# Side-chain swaps in an antibody against small redox-active disulfide protein 2

The target is bacterial small redox-active disulfide protein 2: MQIKILGSGCKKCVTLGENTQAALASLGLEADVLKVTDFAEIAAHGVMSTPALAIDDKVVSVGKVLSADEVAALLKAR

The starting antibody Fv, numbered sequentially along each chain: VH: QVQLVQSGAEVKKPGASVKVSCKASGYDIADLIINWVRQAPGQGLEWMGWIIVRLGITNYAQKVQGRVTMTADTSTSTAYMDLRSLRSDDTAVYYCARYGHHDDVFIMDVWGQGTTVTVSS VL: DIVMTQTPLSLSVTPGQPASISCKSSQSLDHPYTPILLYWYLQKPGQPPQLLIYKLSNRFSGVPDRFSGSGSGTDFTLKISRVEAEDVGIYYCMQSDKGKSTFGQGTKVEIK

This is the structural model for those sequences.
């Protein structure tokens, strides 16, 4: 499973990444968590607002810092 | 400071094609995402699509899908919009506009001056 | 495609009076885990469009605080608290949900 954090690497992006790791830990899941900071690559995902979260190349959140519980809910729903 | 300078006015007959250019100065166009937006006389703005220049990836509005091709030449820092099978209702001013990234969102913050294309028999 | 519908299409305002422009989308722009990607542009006579409002209610750099955006779901509003002569032009709402943009038809604002 591959998870992408799409955004410029600002504080919001760091927080989303931390919440994602916490969600994975809470579910006992392993994933490759990648940071995508290049605006061309971000736009190529159809993302118009950052930070964004993608799970196996499906964009599931745009322009919001999800809590660990929200990320966990999205991981369960996949 | 980024400026977008477009090619001059065009007069075309129905069935022809038109290729509008948009030259970037102050930036390498390879770093840009270029939108194309048109405006028919007395009408509103219509988004046609964008190109991510470095990746060559395009996203077209459904209404023009199949008739439009957006390209760029990084050696001349110029983007192009090619519209084929022209109809009279393609008569419009055609704008290029770049995406800038501002406050966590992409916005069209720099616009070209516009290119008038007239399609008439 | 998401259709954006503006009302009124034309507005004649006495200087110093307020103006209000409505924009309705054919489907909700409210999504879980997503901000509302709703924009307002002004096109002054003889000029290309310029950005006024992004992300529903954020004023772009240099835009006076007499401009404000609001709304939710499918209903959005641009307000000008006191219209000035330099505000003459055509106002467009635009959505950019899921990477494709669509504009409203525009609202022409004139001074009486």

All structures and changes in binding described here come from computation rather than measurement.

## Heavy-chain L55->W

Heavy-chain L55, in CDR-H2, rests against target A40 and E41. With tryptophan here, the candidate falls far behind its parent, the starting design, in the prediction. No reliable binding pose emerges, perhaps because the indole is too bulky for this helical surface.

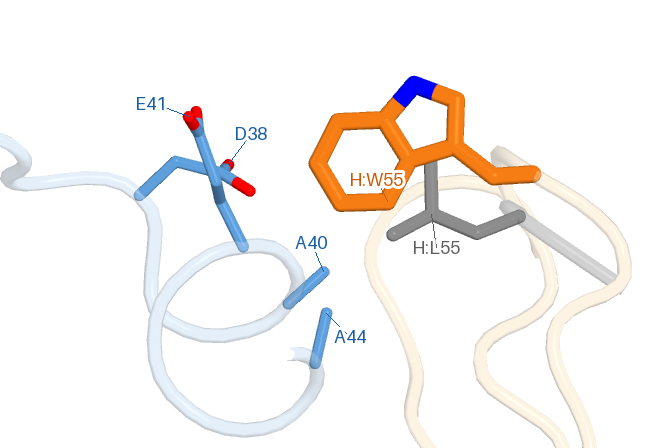
Heavy-chain L55->W beside target D38, A40, E41 and A44, with the old side chain gray, the new one orange and target residues blue. Only one of the repeated predictions is pictured each time, with dashes for its possible hydrogen bonds; the text goes by what most predictions agree on, which may be fewer bonds.

## Heavy-chain H101->L

In CDR-H3, heavy-chain H101 touches target F39 and hydrogen-bonds to target T50. Leucine leaves the modelled interaction about level and is not kept. It preserves the F39 contact, while heavy-chain D104 gains a hydrogen bond to target T50 that may replace the lost one.

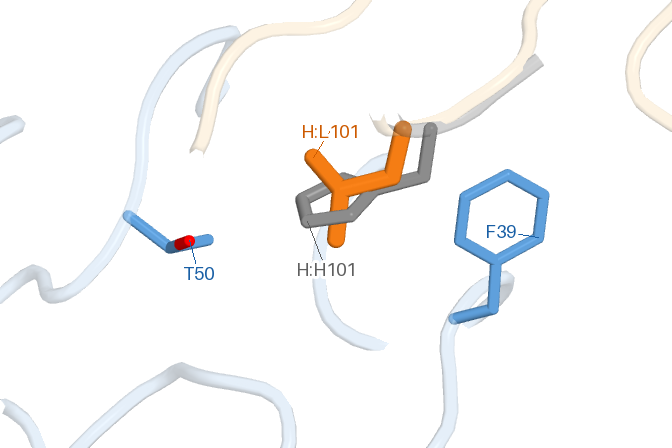
Heavy-chain H101->L with target F39 and T50.

## Heavy-chain R54->K + light-chain S96->R

Heavy-chain R54 forms a salt bridge with target D38, and light-chain S96, in CDR-L3, grazes target M48. This candidate underperforms badly in silico. It cannot be placed with confidence, so contacts cannot show which swap is responsible.

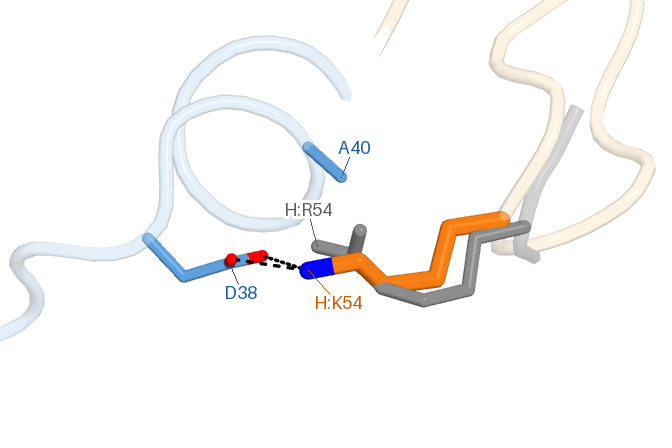
Heavy-chain R54->K with target D38 and A40.

## Heavy-chain I52->R

Heavy-chain I52, in CDR-H2, covers target A40, A43 and A44. The modelled interaction gets much weaker with arginine, and the pose is uncertain. A patch of alanine methyl groups probably offers little to a long, charged side chain.

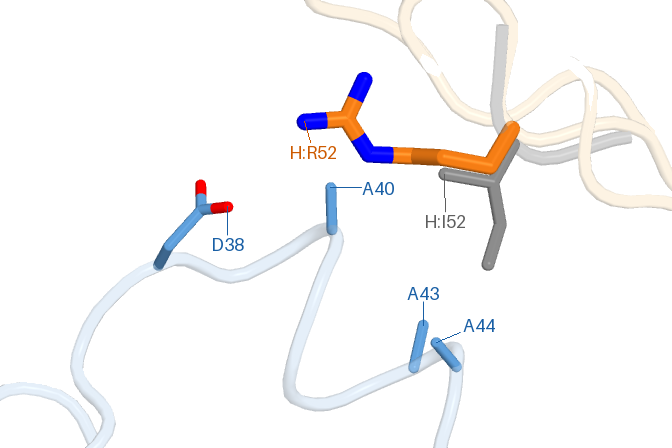
Heavy-chain I52->R, overlaid on the parent's pose, with target D38, A40, A43 and A44.

## Heavy-chain I52->M + V105->I

Heavy-chain I52 sits on that alanine patch, while heavy-chain V105, in CDR-H3, brushes target M48 and S49. The pair comes out far behind in the prediction, without a dependable pose. Both swaps stay hydrophobic, suggesting that shape matters at one or both sites.

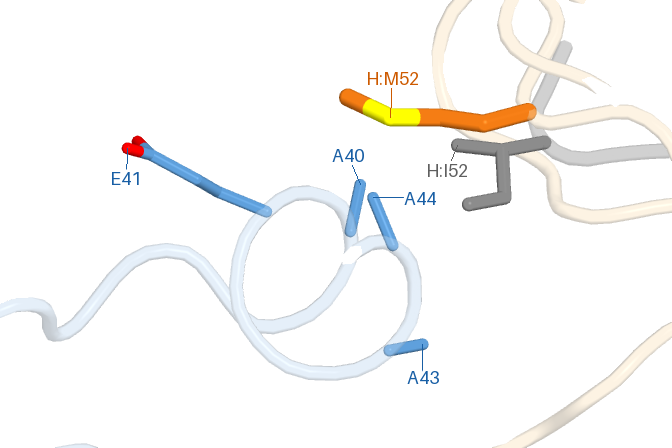
Heavy-chain I52->M with target A40, E41, A43 and A44.

## Light-chain L37->V

Light-chain L37, in CDR-L1, makes only glancing contact with target M48 and S49. Valine outperforms it in silico, and this candidate becomes the parent.

Valine itself just reaches target S49, but light-chain P35 now meets target K64, and light-chain G99 gains a backbone hydrogen bond with target G46. The swap may let nearby loops settle against the target.

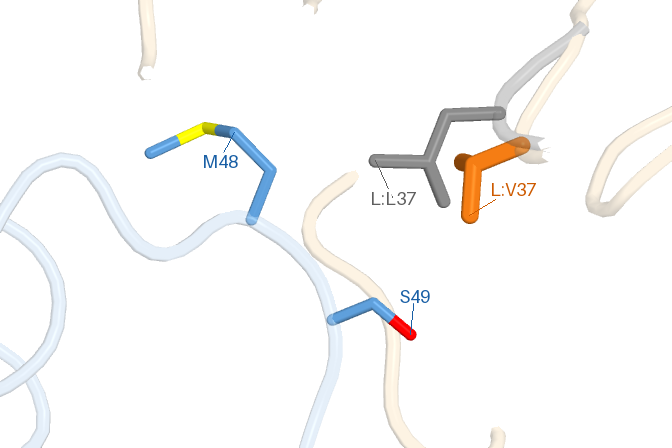
Light-chain L37->V with target M48 and S49.

## Light-chain P32->L + N58->E

Light-chain P32, in CDR-L1, skims target K64, while light-chain N58, in CDR-L2, has no lasting contact. The modelled interaction gets stronger, and both swaps carry forward.

The leucine only grazes target V60, and the glutamate finds no steady partner. New hydrogen bonds, however, link the heavy-chain D104 backbone to target T50 and light-chain T34 to the target V62 backbone. The benefit appears indirect and cannot be assigned to either swap.

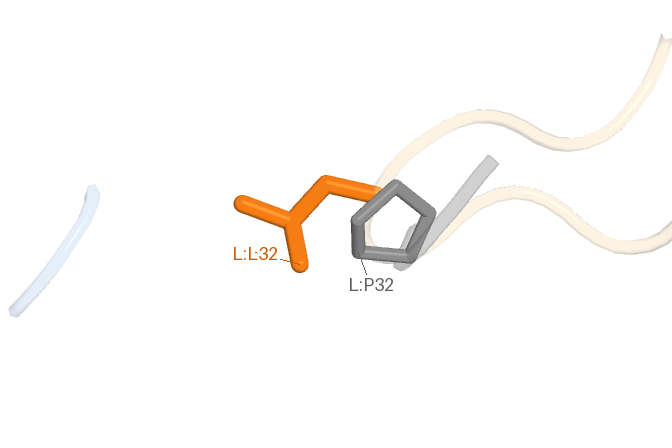
Light-chain P32->L, with no target residue near enough to draw.

## Light-chain V37->L

Light-chain V37 lightly touches target S49, and this swap restores the original leucine. The prediction puts the candidate far behind, so valine stays.

Leucine presses against target M48, and light-chain Y33 gains contacts. Meanwhile, heavy-chain F106 loses target I42 and V47, and heavy-chain D104 loses a hydrogen bond to target T50. Leucine may shift the fit at the expense of CDR-H3.

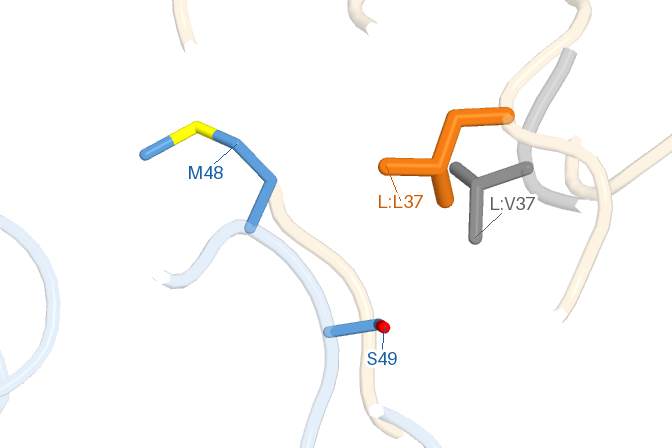
Light-chain V37->L with target M48 and S49.

## Heavy-chain I33->Y + I52->Y

Heavy-chain I33, in CDR-H1, just reaches target F39 and A43, and heavy-chain I52 covers the alanine patch. The double tyrosine candidate underperforms by a wide margin in silico and has no trustworthy pose. Crowding against the target helix is plausible, though neither ring is tested alone.

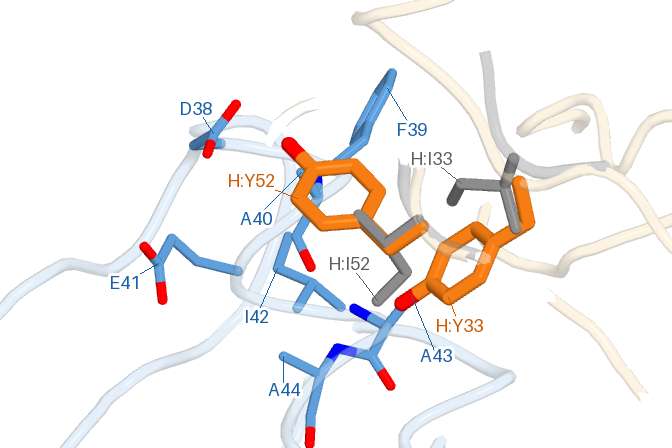
Heavy-chain I33->Y + I52->Y, overlaid on the parent's pose, with target D38 through A44.

## Light-chain T34->V

Light-chain T34 lies against target V62 and hydrogen-bonds to its backbone. With valine, the modelled interaction gets weaker. Packing survives and light-chain Y33 even gains contacts, so the likely cost is the bond made by threonine's hydroxyl.

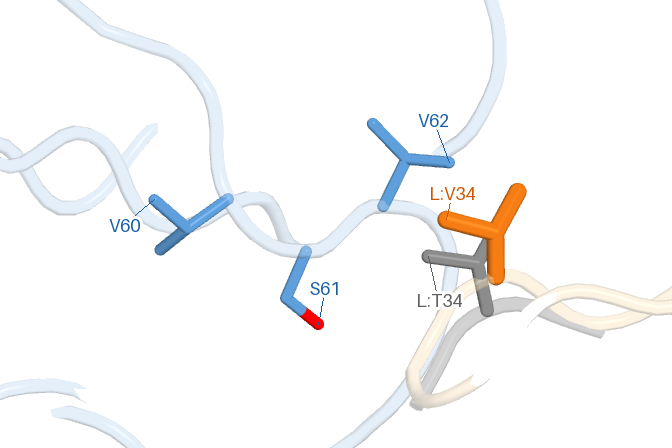
Light-chain T34->V with target V60, S61 and V62.

## Heavy-chain R54->D + light-chain G99->A

Heavy-chain R54 pairs with target D38, and light-chain G99, in CDR-L3, bonds backbone to backbone with target G46. The candidate comes out behind in the prediction.

Aspartate puts a negative charge near target D38. Alanine touches target G46 and M48 but lacks the backbone bond, and light-chain T34 loses its bond to target V62. Either repulsion or the lost bonds could explain the decline.

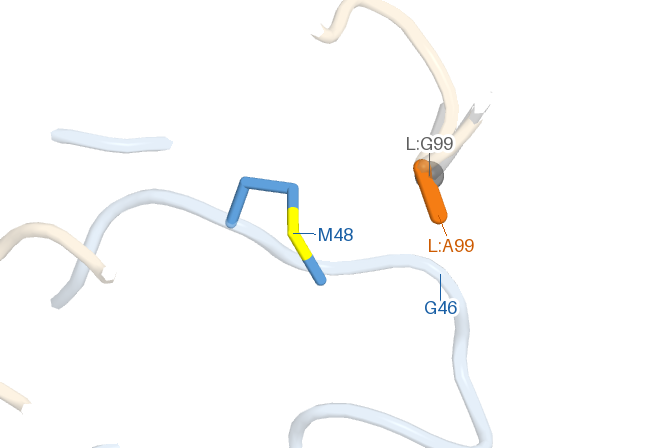
Light-chain G99->A with target G46 and M48.

## Heavy-chain H101->F + light-chain P35->E

Heavy-chain H101 contacts target F39 and bonds to target T50, while light-chain P35, in CDR-L1, rests on target G63 and K64. Together the swaps outperform the parent in silico, and both are kept.

Phenylalanine lies against target F39 and T50. Glutamate hydrogen-bonds to target S49, and both it and light-chain Y33 gain backbone bonds with target V62. These additions apparently outweigh the loss of light-chain T34's hydrogen bond and heavy-chain D104's packing, though the credit cannot be divided.

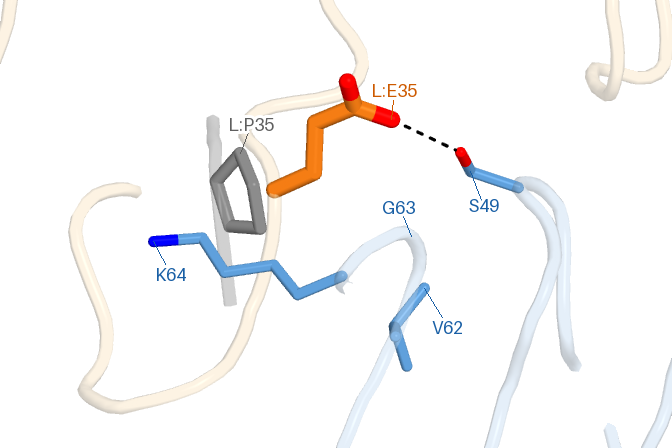
Light-chain P35->E with target S49, V62, G63 and K64.

## Light-chain E35->G + V37->H

Light-chain E35 bonds to target S49 and V62, and light-chain V37 brushes target M48 and S49. The prediction is essentially a tie, so the parent stands.

Glycine keeps the backbone bond, while histidine meets target M48 and V62 and takes over the bond to target S49. That may offset the missing glutamate and some lost CDR-H3 contacts.

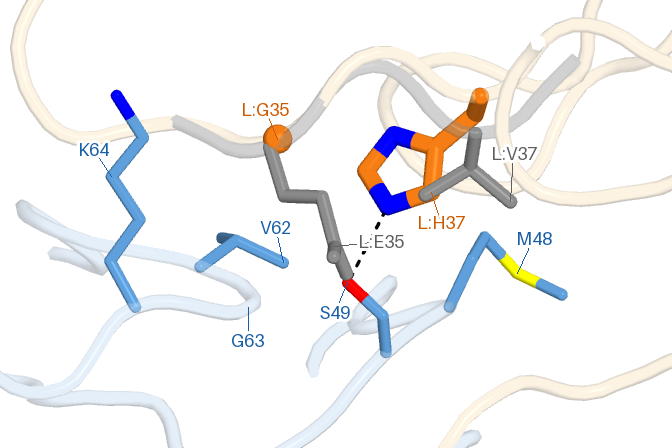
Light-chain E35->G + V37->H with target M48, S49, V62, G63 and K64.

## Heavy-chain I33->W + Y99->T

Heavy-chain I33 skims target F39 and A43, and heavy-chain Y99, in CDR-H3, leans on target M48. The modelled interaction gets weaker.

Tryptophan reaches target A43 and M48, but threonine makes no steady contact. Heavy-chain V105 and F106 also lose target S49 and A43, respectively. The new ring seems unable to make up for the lost CDR-H3 packing.

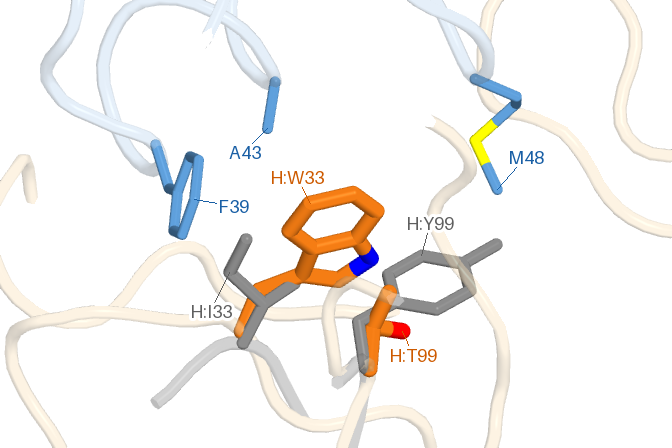
Heavy-chain I33->W + Y99->T with target F39, A43 and M48.

## Heavy-chain R54->K + light-chain T34->V

Heavy-chain R54 bridges to target D38, while light-chain T34 now only rests against target V62. The candidate draws level in silico and is not adopted.

Lysine keeps the salt bridge and touches target A40, which casts suspicion on light-chain S96->R in the earlier pairing. Valine grazes target V62 and K64, and may cost less now because this parent already lacks the threonine's hydrogen bond.

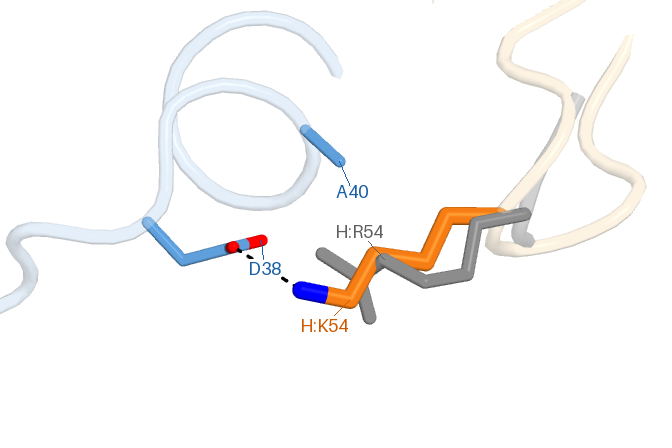
Heavy-chain R54->K with target D38 and A40.

## Heavy-chain D104->G + light-chain L32->K

Heavy-chain D104 forms a salt bridge with target K12 and bonds through its backbone to target T50. Light-chain L32 has no stable partner. Predicted binding hardly moves, and the parent stays.

Glycine retains the backbone bonds, and lysine makes no lasting contact. The backbone here probably matters more than the salt bridge.

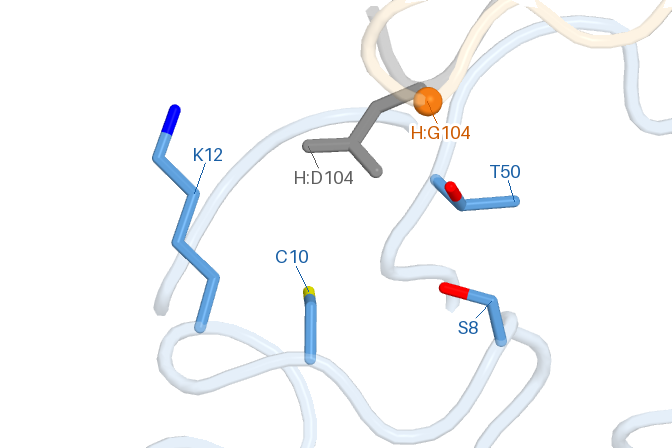
Heavy-chain D104->G with target S8, C10, K12 and T50.

## Heavy-chain R54->D + light-chain L32->K

Heavy-chain R54 pairs with target D38, and light-chain L32 remains unengaged. This candidate roughly matches the parent in the prediction and is not kept.

Aspartate has no steady contact this time, while the lysine's backbone bonds to target K64. Either the salt bridge is dispensable or the new bond compensates.

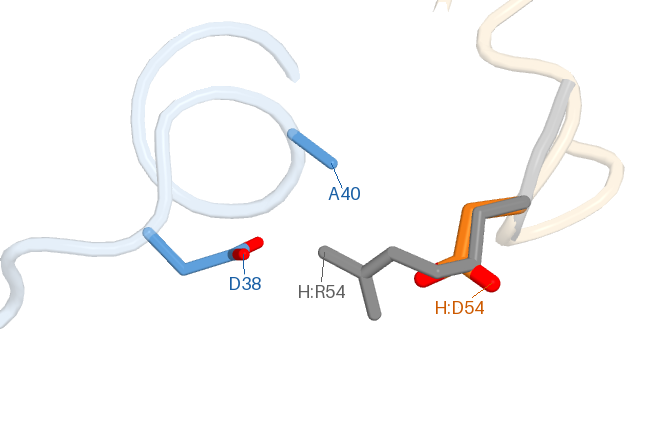
Heavy-chain R54->D with target D38 and A40.

## Heavy-chain H101->F + light-chain P32->L + P35->E + L37->V + N58->E

The best design carries these five swaps and comes out far ahead of the start in the prediction, with a confidently modelled interface.

Its sequence is: VH: QVQLVQSGAEVKKPGASVKVSCKASGYDIADLIINWVRQAPGQGLEWMGWIIVRLGITNYAQKVQGRVTMTADTSTSTAYMDLRSLRSDDTAVYYCARYGFHDDVFIMDVWGQGTTVTVSS VL: DIVMTQTPLSLSVTPGQPASISCKSSQSLDHLYTEIVLYWYLQKPGQPPQLLIYKLSERFSGVPDRFSGSGSGTDFTLKISRVEAEDVGIYYCMQSDKGKSTFGQGTKVEIK

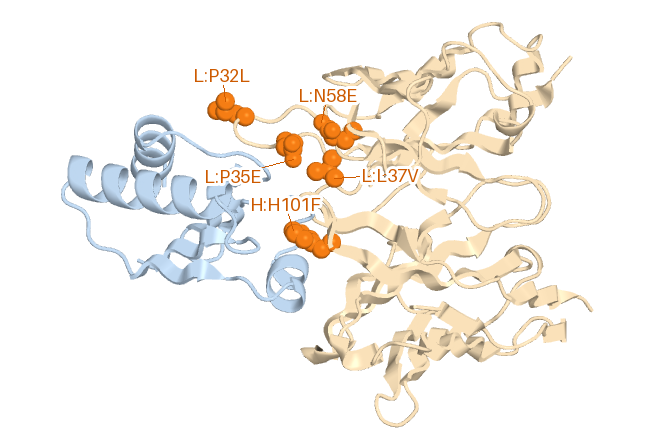
The final complex, with the target pale blue, the binder pale orange and side chains that differ from the start as orange spheres.

On the heavy chain, the predictions favor aliphatic I52 and L55 against the target's alanine-rich helix, and aromatic Y99, F101 and F106 around target F39 and M48. Heavy-chain position 104 seems to contribute mainly backbone bonds to target T50. Its salt bridge, like that of heavy-chain R54, can be lost in some combinations.

On the light chain, they favor Y33 against target S61, L66, E70 and L74, backbone bonds from Y33 and E35 to target V62, and G99 bonded to target G46. A polar partner for target S49 also fits, whether light-chain E35 alongside V37, or H37 alongside G35.

The predictions argue against arginine at heavy-chain 52, tryptophan at heavy-chain 55, leucine at light-chain 37, and removing the light-chain T34 hydroxyl while it holds a hydrogen bond. Paired swaps add less certain warnings against other replacements of heavy-chain I52, and against heavy-chain Y99->T, light-chain S96->R and light-chain G99->A.